The target is a DUF448 domain-containing protein from Corynebacterium: MRTCIATRQVLPEKVLLRCVASHRPDGTVVILPDPRRRSPGRGAWISPTVDAWETAVSRRAFSRALRVPADADPGPVRDYIGHIGRDHPRQAERTEH

The starting binder is a nanobody: EVQLVESGGGLVQPGGSLRLSCAASGRTDDTYLMGWFRQAPGKGRELVASIFDFGDITYYPDSVEGRFTISRDNAKRMVYLQMNSLRAEDTAVYYCAAKAYGRYRSGYDYWGQGTQVTVSS

Modelled complex:
Amino acid sequence: MRTCIATRQVLPEKVLLRCVASHRPDGTVVILPDPRRRSPGRGAWISPTVDAWETAVSRRAFSRALRVPADADPGPVRDYIGHIGRDHPRQAERTEH
Amino acid sequence: EVQLVESGGGLVQPGGSLRLSCAASGRTDDTYLMGWFRQAPGKGRELVASIFDFGDITYYPDSVEGRFTISRDNAKRMVYLQMNSLRAEDTAVYYCAAKAYGRYRSGYDYWGQGTQVTVSS
Repeated sequence: MRTCIATRQVLPEKVLLRCVASHRPDGTVVILPDPRRRSPGRGAWISPTVDAWETAVSRRAFSRALRVPADADPGPVRDYIGHIGRDHPRQAERTEH
Repeated sequence: EVQLVESGGGLVQPGGSLRLSCAASGRTDDTYLMGWFRQAPGKGRELVASIFDFGDITYYPDSVEGRFTISRDNAKRMVYLQMNSLRAEDTAVYYCAAKAYGRYRSGYDYWGQGTQVTVSS
């Protein structure tokens, strides 16, 4: 069970998306989806919906949970959520992610 | 600035295969998402495959699932689309596209010129 950083609901890990921070060589910080949960370090857990992502951005929940600057870029998470939405599930990859 | 150049399009019979290539140049380290789109005459542009730089996570719509495979060779700065079991409805101009880090914007930031794929008897 994990707390969604956007909704504060406690949910099973299997229905949440793990996200991690990545520090780029130019000093900027990006927030990456980690659907296979293989990335080391601190994770943030979010319901994989656009509404949850927008709430997390507006409340700076990614930055607080991952202990990174408020201007860290959460865009990669939004794009991942859009790809796993109702548009195009792939059966094998969907069951692992 | 990222530049993308597609190649590998052509004429193929139904059931055939093609491999499209996308050569990327410029500041390619600023991109995190590569995609292949297609556009048939009179239709909108449709995503047919995407691949994230992190973990090589891929995504496909149902219309091409099991038939198309996107892959990436970072050393060569290449992205590929392997298209198998081609159908007449796959006829379109295919575009390679890339999305860069930064403040979120919908859509992709960089586009190639497109390569024509025609599936016909």

Numbering runs sequentially along each chain, rather than by an antibody scheme. The site centres on a target helix carrying Pro76, Asp79, Tyr80 and His83, flanked by strand residues including Arg24, Val30 and Leu32. All three binder CDRs reach it. The structures and effects described here come from prediction, not measurement, and real binding may differ.

We begin with D29K and Y101E, and the predicted outcome against the starting design is a large loss. The model finds no convincing pose. Binder Asp29 hydrogen-bonds to target Arg24 through its backbone, while Tyr101 lies against the target's Arg24, Val30 and Pro76. Lysine may be repelled by the arginine, and glutamate is a poor substitute for a ring on a partly nonpolar patch.

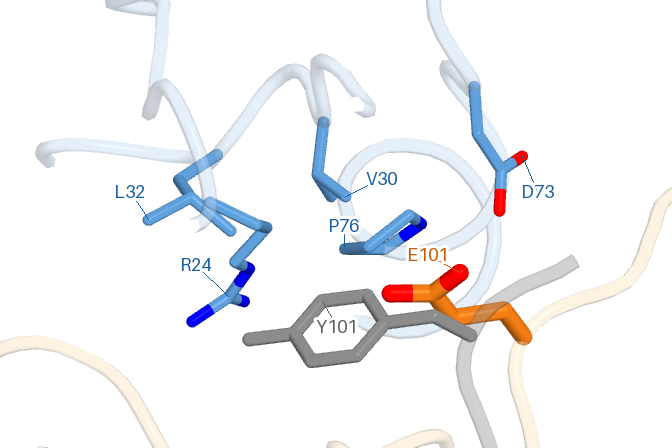
Y101E near target Arg24, Val30 and Pro76, with the old side chain gray, the new one orange and target residues blue. The close-ups each come from a single predicted structure, whose polar contacts are dashed; the text goes by what most predictions agree on, which may be fewer bonds.

Per the model, L33Y with G55H probably impairs recognition severely. Binder Leu33 sits against target Asp79 and His83, and Gly55 only grazes target Arg36. Both replacements add bulk, so crowding could explain why no reliable complex emerges.

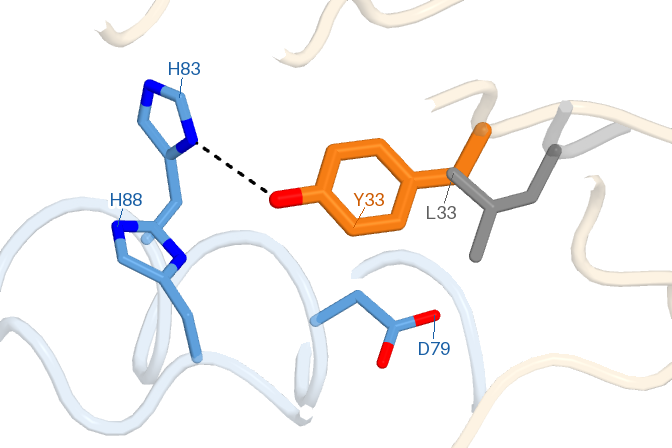
L33Y beside target Asp79, His83 and His88.

Introducing F52L and Y101Q decreases predicted affinity. Binder Leu52 keeps the phenylalanine's partners, target Asp79, Tyr80 and His83, but Gln101 trades the target's Arg24 and Pro76 for Leu32, retaining Val30. The binder shifts and its Tyr59 leaves target His83. New contacts, including a salt bridge from binder Glu65 to target Arg86, apparently cannot make up for the missing rings.

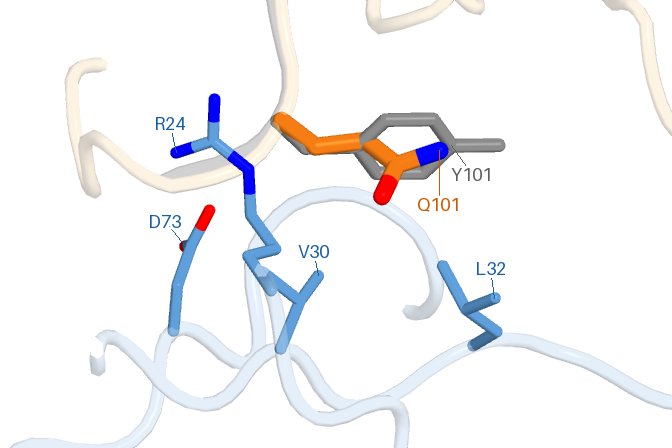
Y101Q near target Arg24, Val30 and Leu32, with the old binder laid onto the new pose.

Following D53S and Y59F, the modelled complex is more stable. Binder position 53 has no lasting contact either way. In CDR2, Tyr59 touched only target His83, whereas Phe59, in a shifted pose, nestles among the target's Tyr80, His83, Ile84, Asp87 and Pro89. Shedding the hydroxyl plausibly lets the ring settle into this largely nonpolar spot, though Ser53 may contribute. Both substitutions carry forward as the current lead.

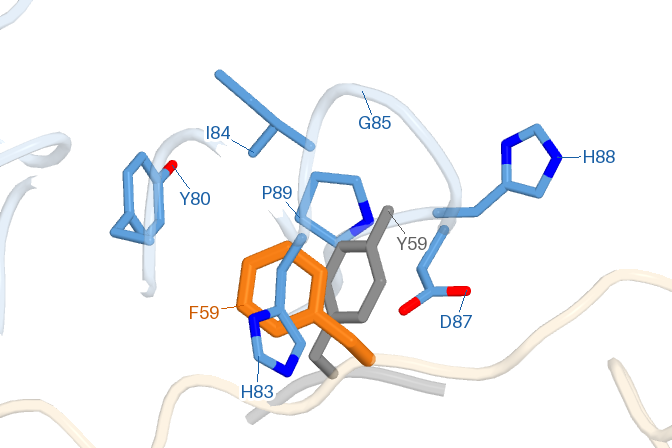
Y59F among target Tyr80, His83, Ile84, Asp87 and Pro89.

For D30N and S50N, the computed outcome against the current lead is a loss. Binder Asn30 reduces a salt bridge with target Arg24 to a hydrogen bond. Asn50 keeps the serine's hydrogen bond to target His83 and also presses against it, but the pose moves and binder Leu33 loses target Asp79 and His83. The larger amide may be displacing its neighbour.

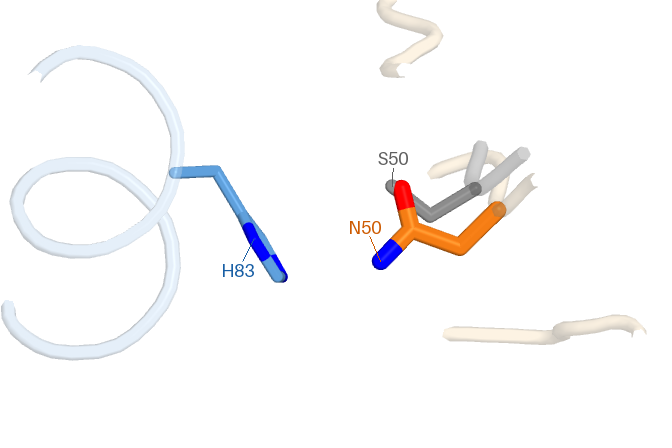
S50N beside target His83.

Y32K with T58L probably weakens recognition greatly, the model suggests, and no dependable pose remains. In the current lead, binder Tyr32 covers target Pro76 and Asp79 and hydrogen-bonds to the latter, while Thr58 bonds to the backbone of target Arg90. Lysine might pair with the aspartate but offers no flat face, and leucine lacks threonine's hydroxyl and its preference for extended backbone.

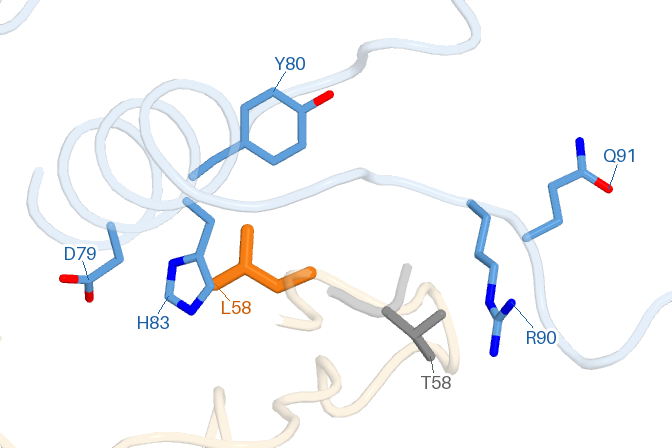
T58L near target Arg90 and Gln91, with the variant laid onto the earlier design's pose.

Putting L33A, S53V, F54Y and R103L into the binder sharply lowers its expected affinity. Ala33 no longer reaches target Asp79 or His83, and Tyr54 keeps the target's Leu32 and Pro33 but drops Pro76. Val53 makes no regular contact, and Leu103, like the arginine, just brushes target Asp73. Binder Lys99 also loses its salt bridge to target Asp79. A looser hold on the helix seems to outweigh new framework contacts with target His88 and Arg90.

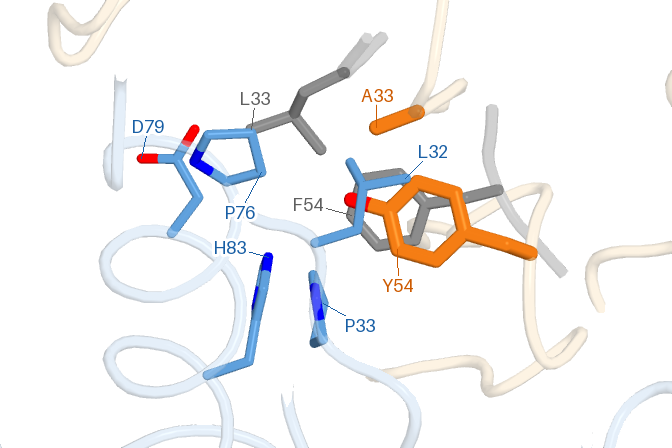
F54Y and L33A with target Leu32, Pro33, Pro76, Asp79 and His83.

With S50K and F54V, the complex is predicted to be far less stable, and its geometry becomes uncertain. Lysine puts a long, charged chain where binder Ser50 hydrogen-bonded to target His83. Valine is probably too short to span the target's Leu32, Pro33 and Pro76 as Phe54 does.

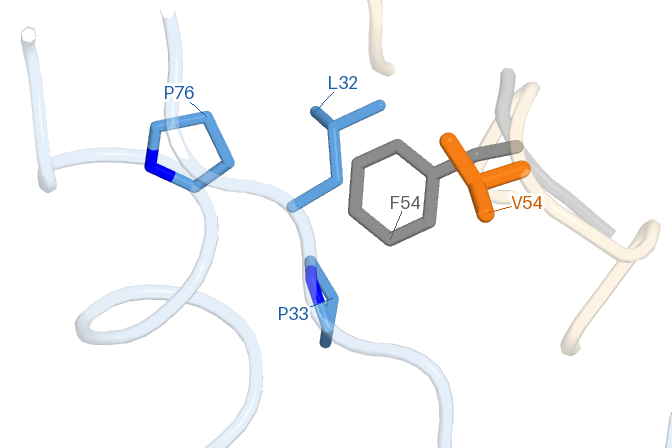
F54V facing target Leu32, Pro33 and Pro76.

Y32I and Y101Q amount to a heavy predicted loss, with no trustworthy pose. Both binder tyrosines lean on target Pro76, and aromatic rings pack well against proline. Removing them together presumably uncovers it, and isoleucine cannot supply Tyr32's hydrogen bond to target Asp79.

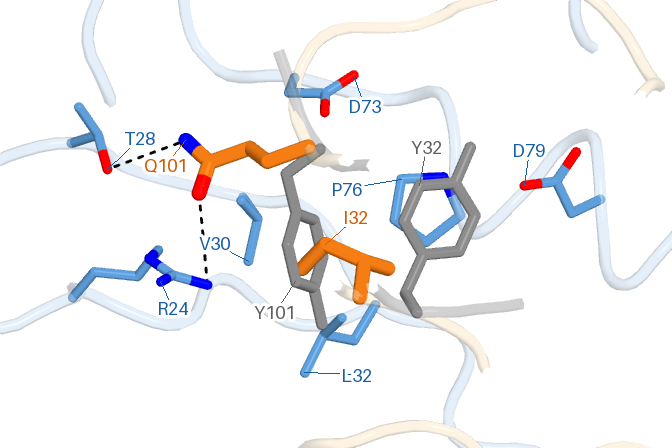
Y101Q and Y32I around target Arg24, Val30, Pro76 and Asp79.

According to the model, T31I with A100K probably enhances recognition. Neither binder position holds a steady contact before or after, although Tyr104 recovers a hydrogen bond to target Asp79 that the starting design had. The direct contacts do not explain the gain; an effect on CDR1 or CDR3 conformation is possible. Both substitutions join the current lead.

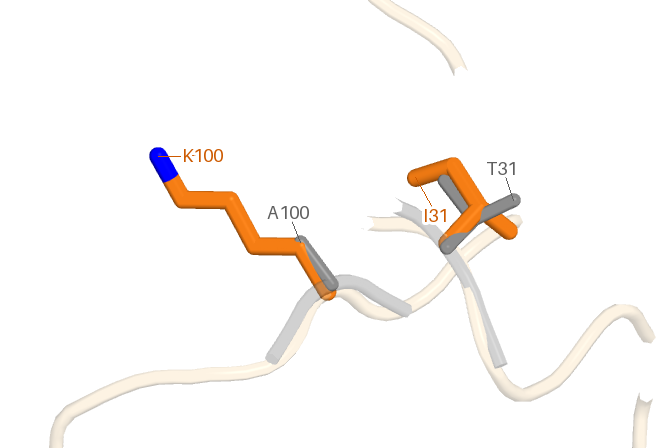
T31I and A100K, with no target residue close enough to draw.

Introducing D29L and F54Y reduces modelled affinity. Locally little changes: binder Leu29 keeps the backbone hydrogen bond to target Arg24, and Tyr54 touches the target's Leu32, Pro33 and Pro76. But the pose shifts, breaking binder Thr58's bonds to target Arg90 and pulling Phe59 off target Asp87. The cost seems to arise there, and either substitution could be responsible.

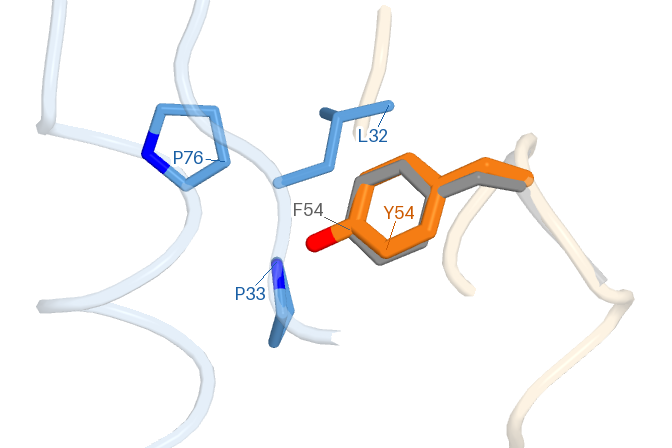
F54Y against target Leu32, Pro33 and Pro76, with the old binder laid onto the new pose.

After Y32K, T58N, Y101R and G102S, the computed complex is much less stable and cannot be placed with confidence. The binder again gives up both tyrosines on target Pro76, and Arg101 may be repelled by target Arg24. Thr58 and Gly102, whose backbones bond to target Arg90 and Asp73 respectively, change too, so the blame cannot be divided.

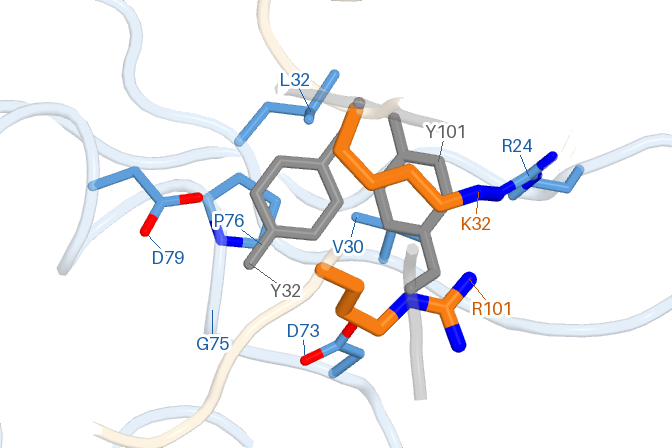
Y101R and Y32K near target Arg24, Val30, Pro76 and Asp79.

The predicted result of L33E and F52V is a steep loss, without a credible pose. Binder Leu33 and Phe52 both rest on target Asp79 and His83, with Phe52 also reaching Tyr80. Glutamate would bring like charge beside the aspartate, and valine probably leaves a gap over the helix.

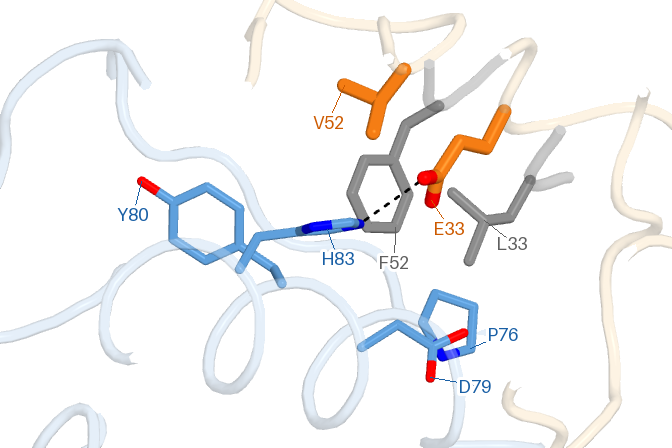
F52V and L33E facing target Asp79, Tyr80 and His83.

In the model, F52H, I57Y, F59I and Y101E together probably damage recognition badly, and no pose is well supported. Binder Phe52, Ile57 and Phe59 all touch target Tyr80, with Ile57 also meeting target Pro35. Making them respectively more polar, bulkier and smaller likely spoils that fit, while Glu101 removes the ring over target Val30 and Pro76.

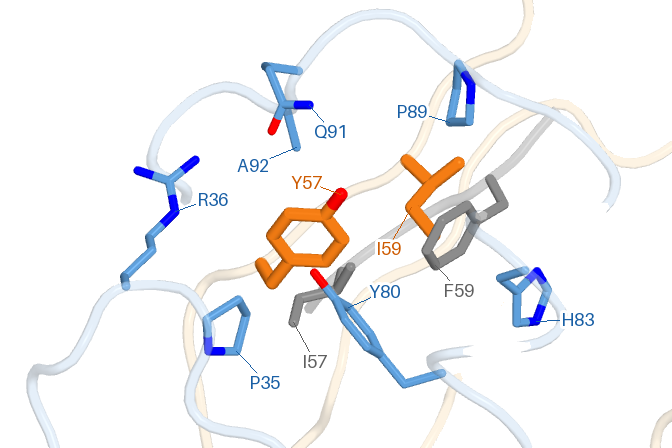
F59I and I57Y around target Pro35, Tyr80, His83 and Pro89.

The reversions F59Y and K100A greatly decrease predicted affinity. Binder position 100 still has no stable contact. Tyr59 keeps target His83 and hydrogen-bonds to Arg86, but abandons the target's Tyr80, Ile84, Asp87 and Pro89. As the pose shifts, binder Thr58 and Tyr60 lose their backbone pairing with target Arg90 and His88. This fits the idea that the hydroxyl keeps the ring out of its niche, although losing Lys100 may matter too.

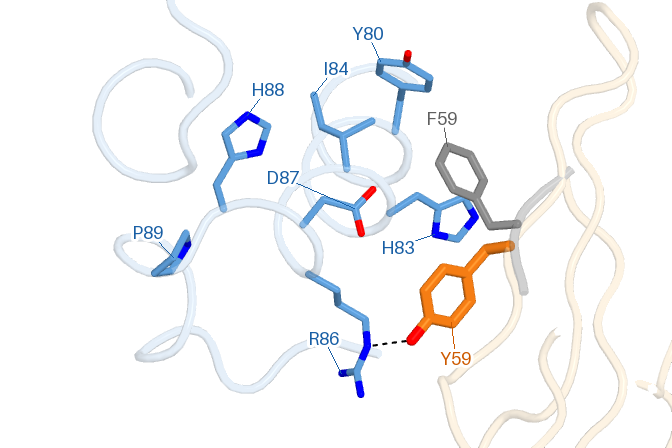
F59Y among target Tyr80, His83, Ile84, Arg86 and Pro89.

Following S50Q and K99L, the complex is expected to be far less stable, and the model settles on no pose. Leucine cannot replace the salt bridge from binder Lys99 to target Asp79. Glutamine, like the other larger residues tried at binder position 50, may be too big beside target His83.

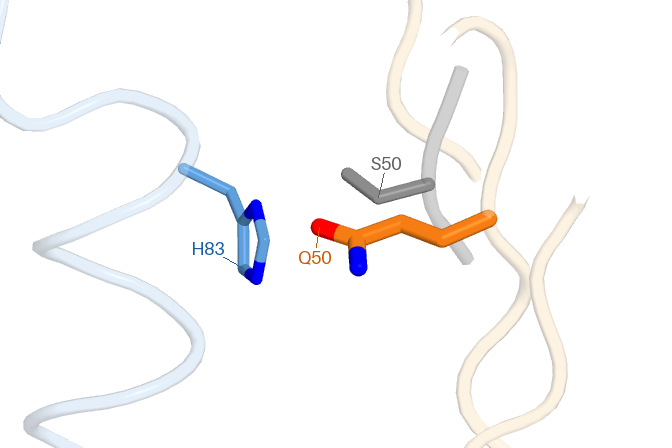
S50Q next to target His83.

For D30F, D56L, I57L and Y104W, the predicted outcome against the current lead is a gain. Binder Asp30 by now scarcely reaches target Arg24, whereas Phe30 lies against the target's Arg24 and Asp26. Leu56 exchanges a salt bridge with target Arg94 for packing along Gln91, Ala92 and Arg94, plus a backbone hydrogen bond to Ala92. Leu57 preserves contact with target Pro35 and Tyr80, and Trp104 retains the target's Trp53, Gly75 and Arg78 and the hydrogen bond to Asp79. Elsewhere, binder Ser50 packs against target His83 and Thr69 bonds to target Arg90. Broader packing at the rim is a plausible explanation, though no substitution is isolated. All four are kept.

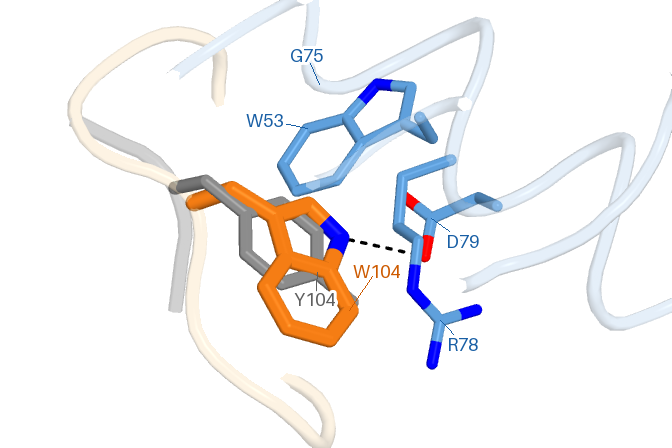
Y104W beside target Trp53, Gly75, Arg78 and Asp79.

The best design overall carries D30F, T31I, D53S, D56L, I57L, Y59F, A100K and Y104W, and is predicted to bind far better than the start, with a confidently modelled interface: EVQLVESGGGLVQPGGSLRLSCAASGRTDFIYLMGWFRQAPGKGRELVASIFSFGLLTFYPDSVEGRFTISRDNAKRMVYLQMNSLRAEDTAVYYCAAKKYGRWRSGYDYWGQGTQVTVSS

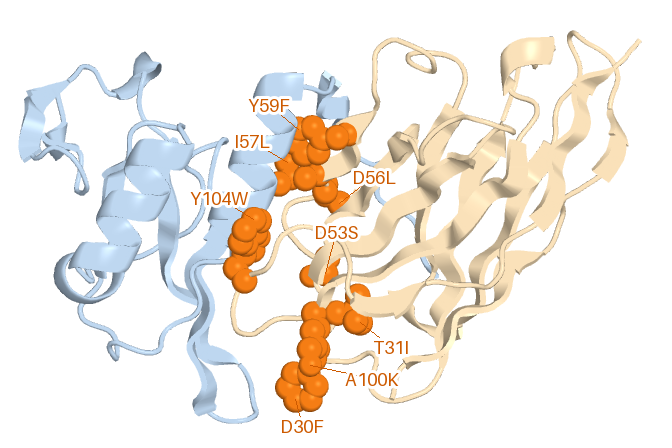
The final complex, target pale blue and binder pale orange, with side chains that differ from the start as orange spheres.

Since substitutions always came in groups, the preferences at individual positions are inferences. The predictions favor a binder that covers the target helix with rings: tyrosines at 32 and 101 and phenylalanine at 54 around target Pro76, and phenylalanines at 52 and 59 against target Tyr80 and His83. Leucine at 33 and leucine or isoleucine at 57 complete that surface. Target Asp79 is best met by binder Lys99 and hydrogen bonds from Tyr32 and a tyrosine or tryptophan at 104, and target His83 by a small serine at 50. At the edge, the model favors backbone pairing from binder Leu56, Thr58 and Tyr60 to target Ala92, Arg90 and His88, and accepts hydrophobic side chains at 30 and 56 in place of aspartates. It argues against shrinking or charging the central aromatics, adding a hydroxyl at 54 or 59, enlarging position 50, or replacing Leu33 with something much smaller, bulkier or acidic.